# Minibinder variants against a RelE/ParE family toxin

The target is a bacterial RelE/ParE family toxin from a type II toxin-antitoxin system.

Target sequence: MPQIKIIFYQEQNGKVPLLEWLDRLPNKVQTKCFVKLERLSQLGHELRRPEADLLRDNIYELRIGFQVINYRILYFFYKNQAIIVSHGLTKEKRVPPLEIDKAITNKNKFEQNPELHTYYQELS

Starting binder sequence: MKEKHKLSDEEIKELIKFAIRLASEKGFFYPSNSSPEERIGIGYLIVAEVLRKHSPNLTFKEVKKIVKKHFN

Structure prediction before any mutation:
Amino acid sequence: MPQIKIIFYQEQNGKVPLLEWLDRLPNKVQTKCFVKLERLSQLGHELRRPEADLLRDNIYELRIGFQVINYRILYFFYKNQAIIVSHGLTKEKRVPPLEIDKAITNKNKFEQNPELHTYYQELS
Amino acid sequence: MKEKHKLSDEEIKELIKFAIRLASEKGFFYPSNSSPEERIGIGYLIVAEVLRKHSPNLTFKEVKKIVKKHFN
Repeated sequence: MPQIKIIFYQEQNGKVPLLEWLDRLPNKVQTKCFVKLERLSQLGHELRRPEADLLRDNIYELRIGFQVINYRILYFFYKNQAIIVSHGLTKEKRVPPLEIDKAITNKNKFEQNPELHTYYQELS
Repeated sequence: MKEKHKLSDEEIKELIKFAIRLASEKGFFYPSNSSPEERIGIGYLIVAEVLRKHSPNLTFKEVKKIVKKHFN
């Protein structure tokens, strides 16, 4: 399968919720999140339980475990061309409905103006 | 935000290769189904993240130490 592009959702003010969240995590967890994101890029829609699952309104969760802590990255597909990563969270029992609502809001905003909400990562 | 670092393109390429080697040595790849493109992607993301969140004035050695921390 061709690799599908991963885009990080960017807020209008320039904040990138996923990157802000990652900065608060231990380095090993950050690395594990990147490994899982690249796996998601390779598999796309074929990534399924136990690694990912559909939540609600076409919002998906990517599952990252480290020790006894469960992390989730919420994402959605855009026109079968890209995976848009909304934000990350630490899960205790279930993904809170408010976190899903937040991802739905970001999805709607992205779909209305994708260029405004696309974070481009650069090394130069 | 675009931040300019003082590292050369060659130094960045070496850091990416270093990150890929560390990830492999520490068992972070899925050996049965990780492609060369996936491995390069992981190396790129790690180096990009380190450069994004740290001072643009870090030397090659300093960045290399920080990259190594991502695998400890």

Every structure and effect described here is a computed prediction, not a measurement.

## Design 1

Binding of the target is predicted to deteriorate with arginine in place of the binder's Lys53. The lysine, in helix 2, hydrogen-bonds to target Gln30, while the arginine variant has no reliable modelled pose. The charge is unchanged, so arginine's bulkier tip may be the difficulty. The starting design remains the running best.

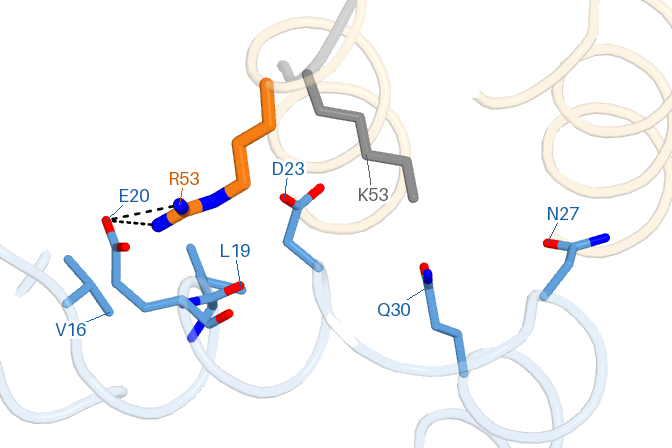
Arginine in place of Lys53 near target Asp23 and Gln30, with the old side chain gray, the new one orange and target residues blue. Here and below, any dashes link polar atoms that lie close in one sampled model; the discussion ignores those that don't recur across predictions.

## Design 2

The mutation to lysine in place of His70, in binder helix 3, boosts predicted affinity for the target. Histidine rests against target Asn27 and Gln30; lysine hydrogen-bonds to both and keeps a backbone hydrogen bond to target Thr31. Its flexible chain probably reaches these amides more easily.

Elsewhere, binder Lys53 gains a salt bridge to target Asp23 and binder Lys69 a backbone hydrogen bond to target Asn27, while binder Phe28 leaves target Val35. Lys70 is carried forward.

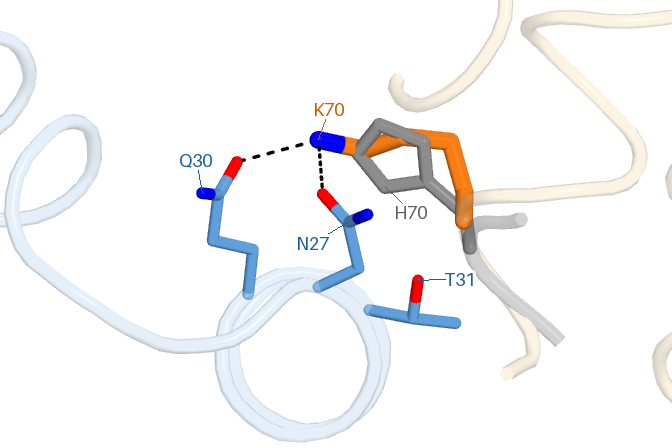
Lysine in place of His70, beside target Asn27, Gln30 and Thr31.

## Design 3

The expected effect of asparagine in place of the binder's Lys70 is that binding gets weaker. Asparagine still hydrogen-bonds to target Asn27, but the bonds to target Gln30 and Thr31 disappear, as does the salt bridge from binder Lys53. It seems too short to span the same partners.

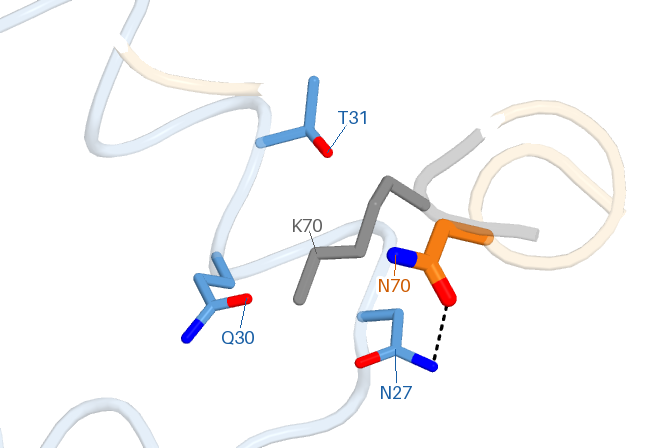
Asparagine in place of Lys70, beside target Asn27, Gln30 and Thr31.

## Design 4

With leucine in place of the binder's Lys70, predicted binding deteriorates sharply. The binder cannot be placed with confidence. Leucine's side chain has no way to hydrogen-bond to target Asn27 and Gln30, which plausibly accounts for the loss.

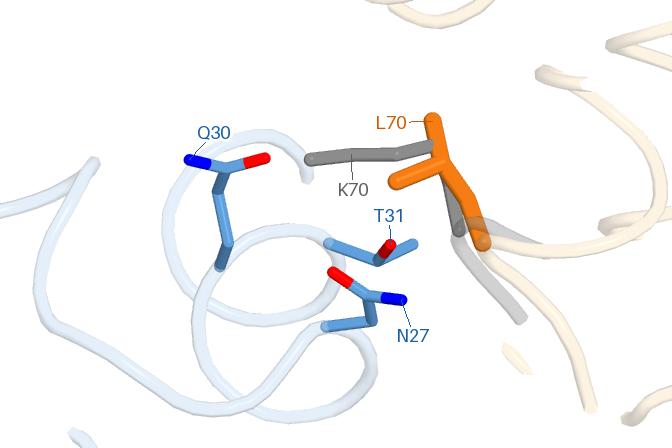
Leucine in place of Lys70, beside target Asn27, Gln30 and Thr31.

## Design 5

The mutation to serine in place of Phe28, in a binder loop, severely compromises predicted affinity. In the running best, the ring lies against target Lys28, Thr31 and Lys32. The variant's pose is uncertain, but a small polar residue is unlikely to cover the nonpolar parts of those side chains.

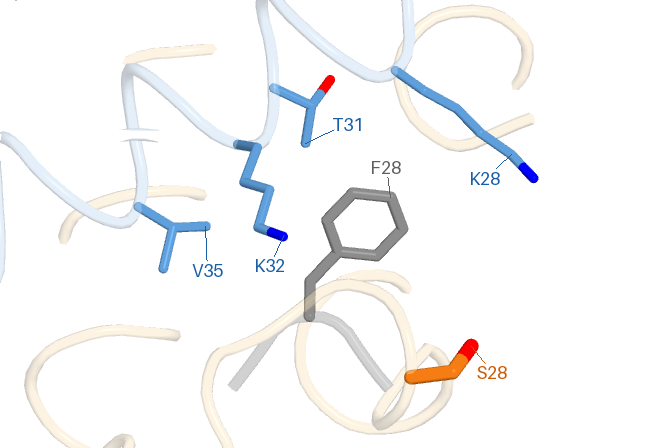
Serine in place of Phe28, laid onto the running best's pose near target Lys28, Thr31 and Lys32.

## Design 6

Glutamine in place of the binder's Phe28 is expected to make binding much weaker. No dependable pose emerges. Glutamine is longer than serine but also polar, suggesting that length alone cannot replace the ring against target Thr31.

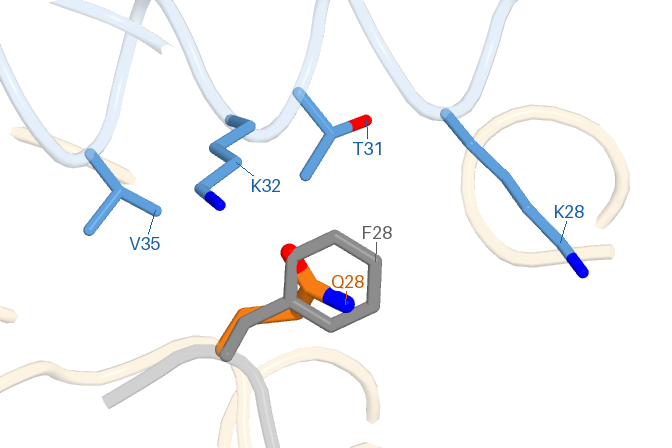
Glutamine in place of Phe28, near target Lys28, Thr31 and Lys32.

## Design 7

With tryptophan in place of the binder's Phe28, modelled binding deteriorates greatly. The arrangement of the complex is again uncertain. An aromatic ring is apparently not enough, and the larger indole may not fit where phenylalanine meets the target helix.

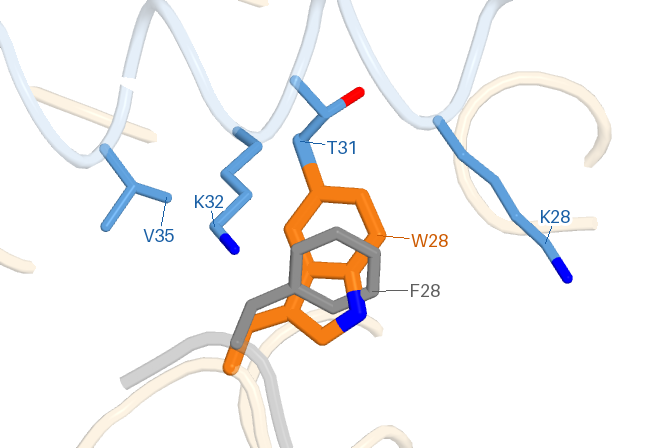
Tryptophan in place of Phe28, near target Lys28, Thr31 and Lys32.

## Design 8

The mutation to leucine in place of Ala48, in binder helix 2, heavily compromises computed affinity. Alanine sits against target Leu123, whereas the leucine variant has no trustworthy pose. The helix probably lies too close to the target here to accept a larger side chain.

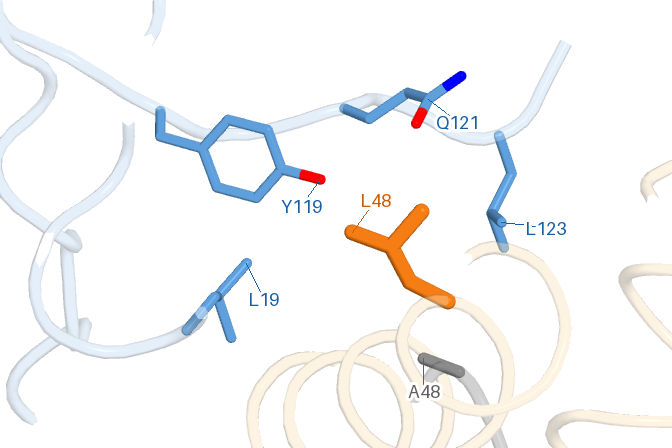
Leucine in place of Ala48, near target Leu19, Tyr119, Gln121 and Leu123.

## Design 9

The predicted effect of histidine in place of Leu45, in binder helix 2, is that binding gets much stronger. Histidine keeps leucine's contact with target Phe34 and adds packing and a hydrogen bond with target Gln121. Binder Tyr44 and Val47 also gain contacts with target Glu122 and Leu123, respectively. A polar residue may suit this spot better than leucine, letting the target's C-terminal tail settle along the helix. This design becomes the running best.

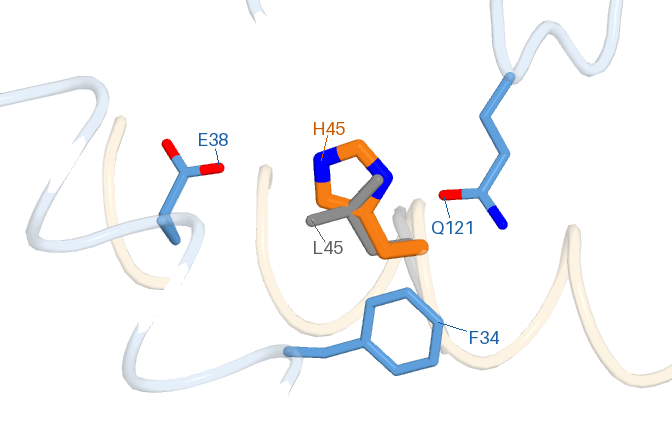
Histidine in place of Leu45, near target Phe34, Glu38 and Gln121.

## Design 10

With tyrosine in place of both Lys70 and Phe71 in binder helix 3, predicted binding deteriorates steeply. In the running best, the lysine hydrogen-bonds to target Asn27 and Gln30, and the phenylalanine touches target Thr31. The variant has no reliable pose. Lost hydrogen bonds or crowding could be responsible, and the two mutations cannot be separated.

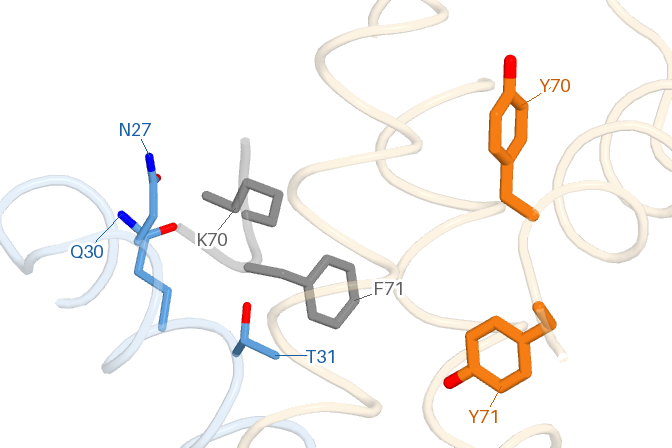
Tyrosines in place of Lys70 and Phe71, laid onto the running best's pose near target Asn27, Gln30 and Thr31.

## Design 11

Together, alanine in place of Gly41 and asparagine in place of His45, both in binder helix 2, severely compromise predicted affinity. Glycine only grazes target Glu38, whereas alanine presses against it. Asparagine stays on target Phe34 but loses histidine's contacts with target Gln121. The added methyl group, the lost contacts or both could explain the drop.

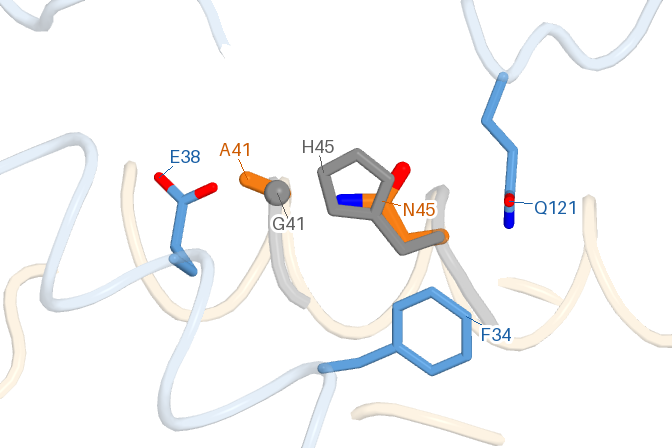
Alanine in place of Gly41 and asparagine in place of His45, near target Phe34, Glu38 and Gln121.

## Design 12

Serine in place of the binder's His45 is expected to make binding neither stronger nor weaker. Serine touches target Phe34 but loses the contacts with target Gln121, so histidine's ring and hydrogen bond appear dispensable. The gain in design 9 may owe more to replacing leucine with something polar. The running best keeps His45.

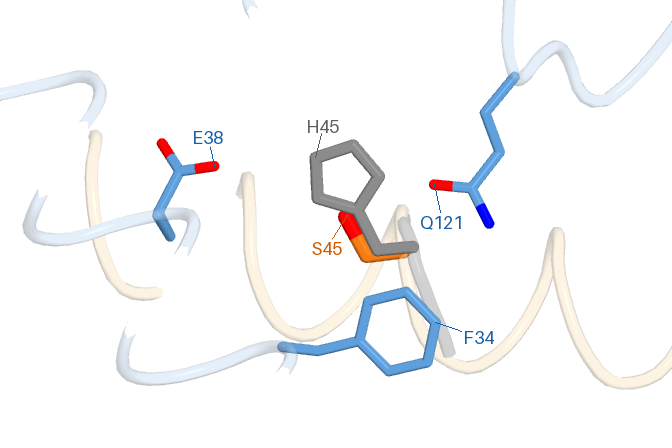
Serine in place of His45, near target Phe34, Glu38 and Gln121.

## Design 13

With lysine in place of Glu38 in binder helix 2, computed binding deteriorates sharply. The glutamate lies against the target's own Glu38 and Gln42. The lysine variant cannot be positioned confidently, but repulsion from nearby target Arg39 is a plausible cause.

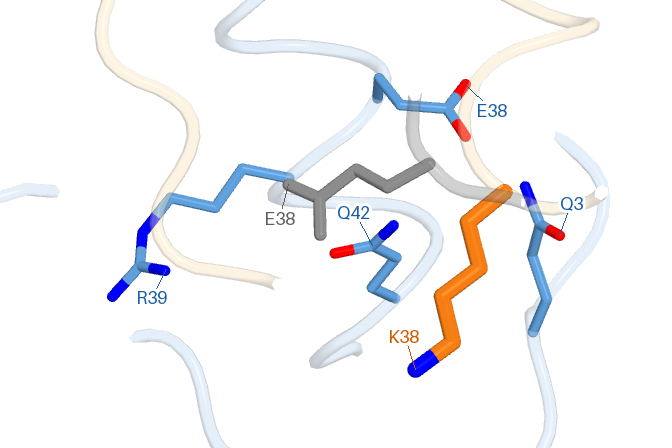
Lysine in place of binder Glu38, near target Glu38, Arg39 and Gln42.

## Design 14

The paired mutations to serine in place of His45 and tyrosine in place of Glu49, in binder helix 2, boost predicted affinity. Glutamate contacts target Phe34 and Gln121 but sits close to the like charge of target Asp23. Tyrosine nestles against target Leu19, Leu22, Gln30 and Phe34, and hydrogen-bonds to target Gln30 and Asp23, including the aspartate's backbone. Serine stays on target Phe34 and has a backbone hydrogen bond with target Gln121.

Binder Ile46 also reaches target Phe34, and binder Arg52 trades its salt bridge with target Asp23 for a hydrogen bond to target Tyr119. Since serine alone changes little, the gain probably comes from tyrosine filling a nonpolar patch and removing a repulsion. Both mutations are carried forward.

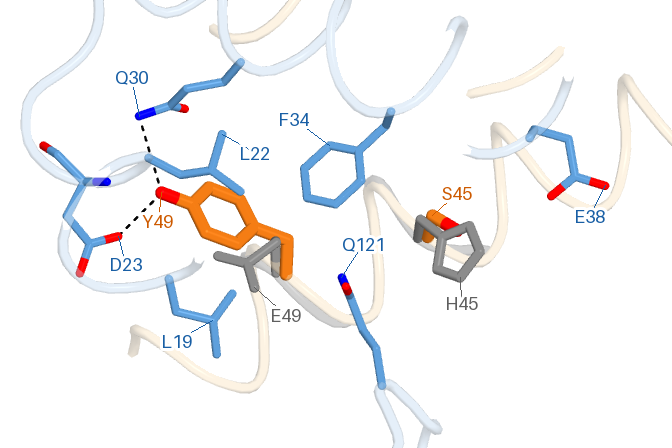
Serine in place of His45 and tyrosine in place of Glu49, near target Leu19, Leu22, Asp23, Gln30, Phe34 and Gln121.

## Design 15

The expected effect of arginine in place of the binder's Phe28 is that binding gets much weaker. The ring's contact with target Thr31 gives way to a positive charge near target Lys28, and binder Tyr30 loses its contacts with target Lys36, Arg39 and Glu51. Repulsion may contribute, but uncharged replacements also fare badly, pointing to the loss of phenylalanine's fit.

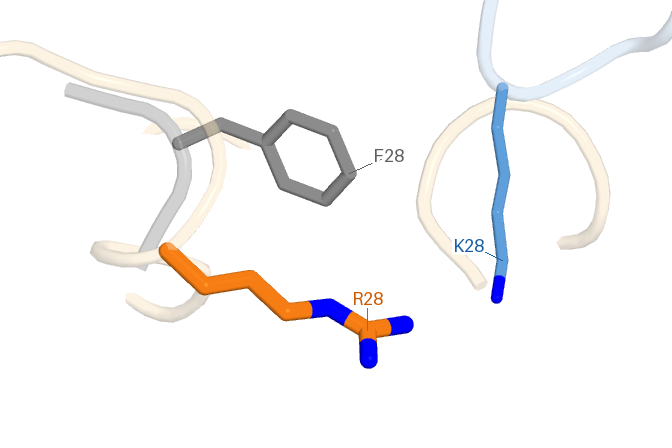
Arginine in place of Phe28 near target Lys28, with the previous binder laid onto the new pose.

## Design 16

With glutamate in place of Tyr30 in the binder's loop, predicted binding remains comparable. Tyrosine hydrogen-bonds to target Lys36 and Glu51 and leans on target Arg39. Glutamate loses these contacts and approaches the negative charge of target Glu51, so the contacts do not explain the tolerance. The running best keeps Tyr30.

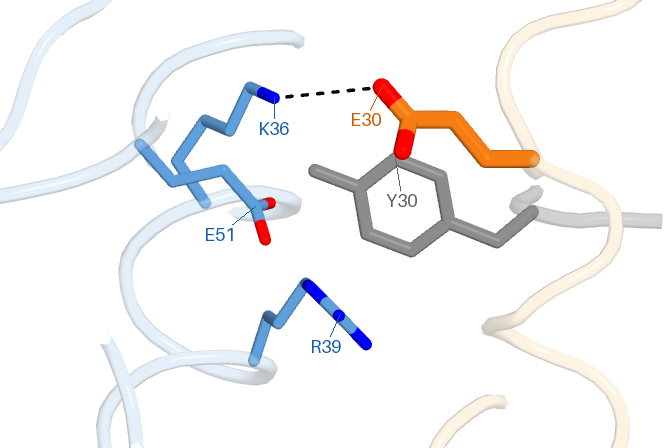
Glutamate in place of Tyr30, near target Lys36, Arg39 and Glu51.

## Design 17

The mutation to serine in place of the binder's Glu38 spares predicted affinity. Serine still touches target Gln42, but gives up the contact with target Glu38 and the running best's salt bridge to target Arg39. Alongside design 13, this suggests that avoiding a long, positive side chain matters more here than supplying a negative one. The mutation is not carried forward.

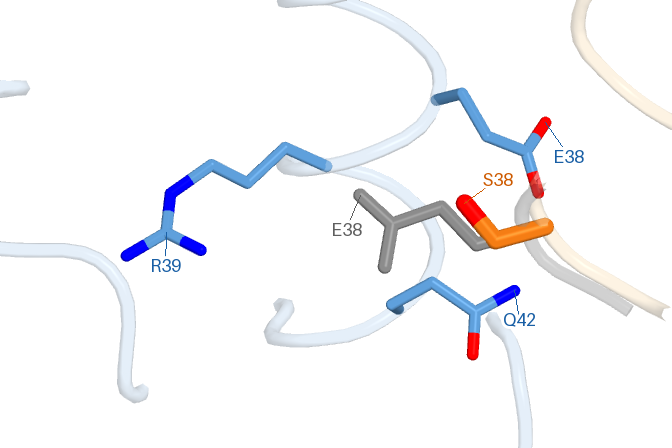
Serine in place of binder Glu38, near target Glu38, Arg39 and Gln42.

## Design 18

Tryptophan in place of Tyr44, in binder helix 2, is predicted to make binding much weaker. Tyrosine lies along target Glu122 and Leu123 and hydrogen-bonds to the latter's backbone. The variant yields no dependable pose, perhaps because tryptophan is bulkier and lacks the hydroxyl.

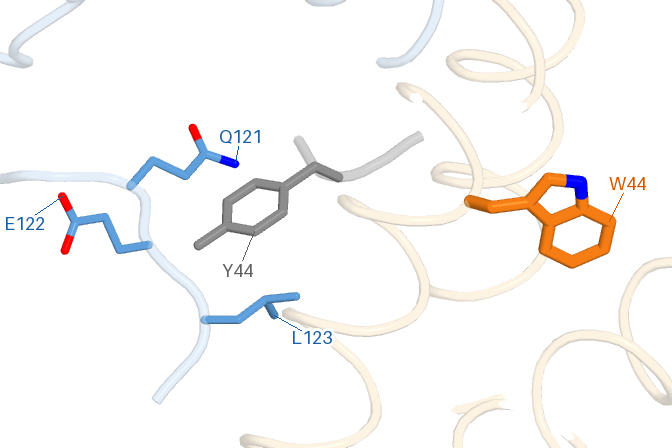
Tryptophan in place of Tyr44, laid onto the running best's pose near target Gln121, Glu122 and Leu123.

## What the predictions favor

Design 14 is the best overall, with a confidently modelled interface and far better predicted binding than the start. It has serine in place of Leu45, tyrosine in place of Glu49 and lysine in place of His70.

Final binder sequence: MKEKHKLSDEEIKELIKFAIRLASEKGFFYPSNSSPEERIGIGYSIVAYVLRKHSPNLTFKEVKKIVKKKFN

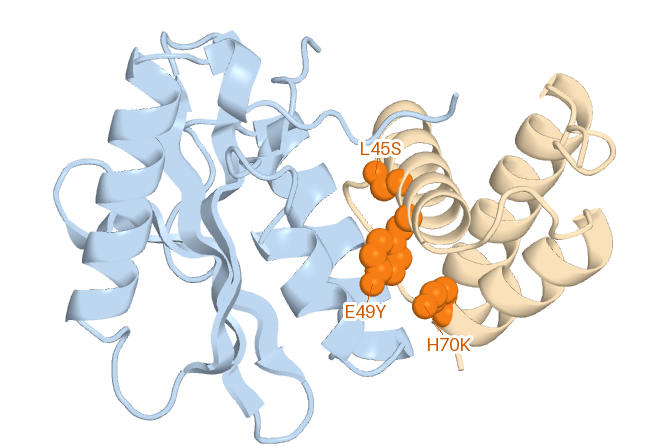
The final complex, with the target pale blue, the binder pale orange and side chains that differ from the start as orange spheres.

In binder helix 2, the predictions favor histidine or serine over leucine at position 45, beside target Phe34 and Gln121. With serine there, they favor tyrosine over glutamate at 49, where it covers nonpolar target residues and hydrogen-bonds to target Asp23 and Gln30. Against target Leu123, they favor keeping binder Tyr44 and the small Ala48 over the bulkier replacements tried.

Around target Asn27, Gln30 and Thr31, they favor a long hydrogen-bond donor, lysine, at binder position 70, and phenylalanine at binder position 28, where polar, charged and larger aromatic replacements all fare far worse.

Binder positions 30 and 38 are more forgiving, accepting glutamate and serine respectively, though lysine at 38 is strongly disfavored. The predictions also argue against pairing Ala41 with Asn45, or Tyr70 with Tyr71, in the binder.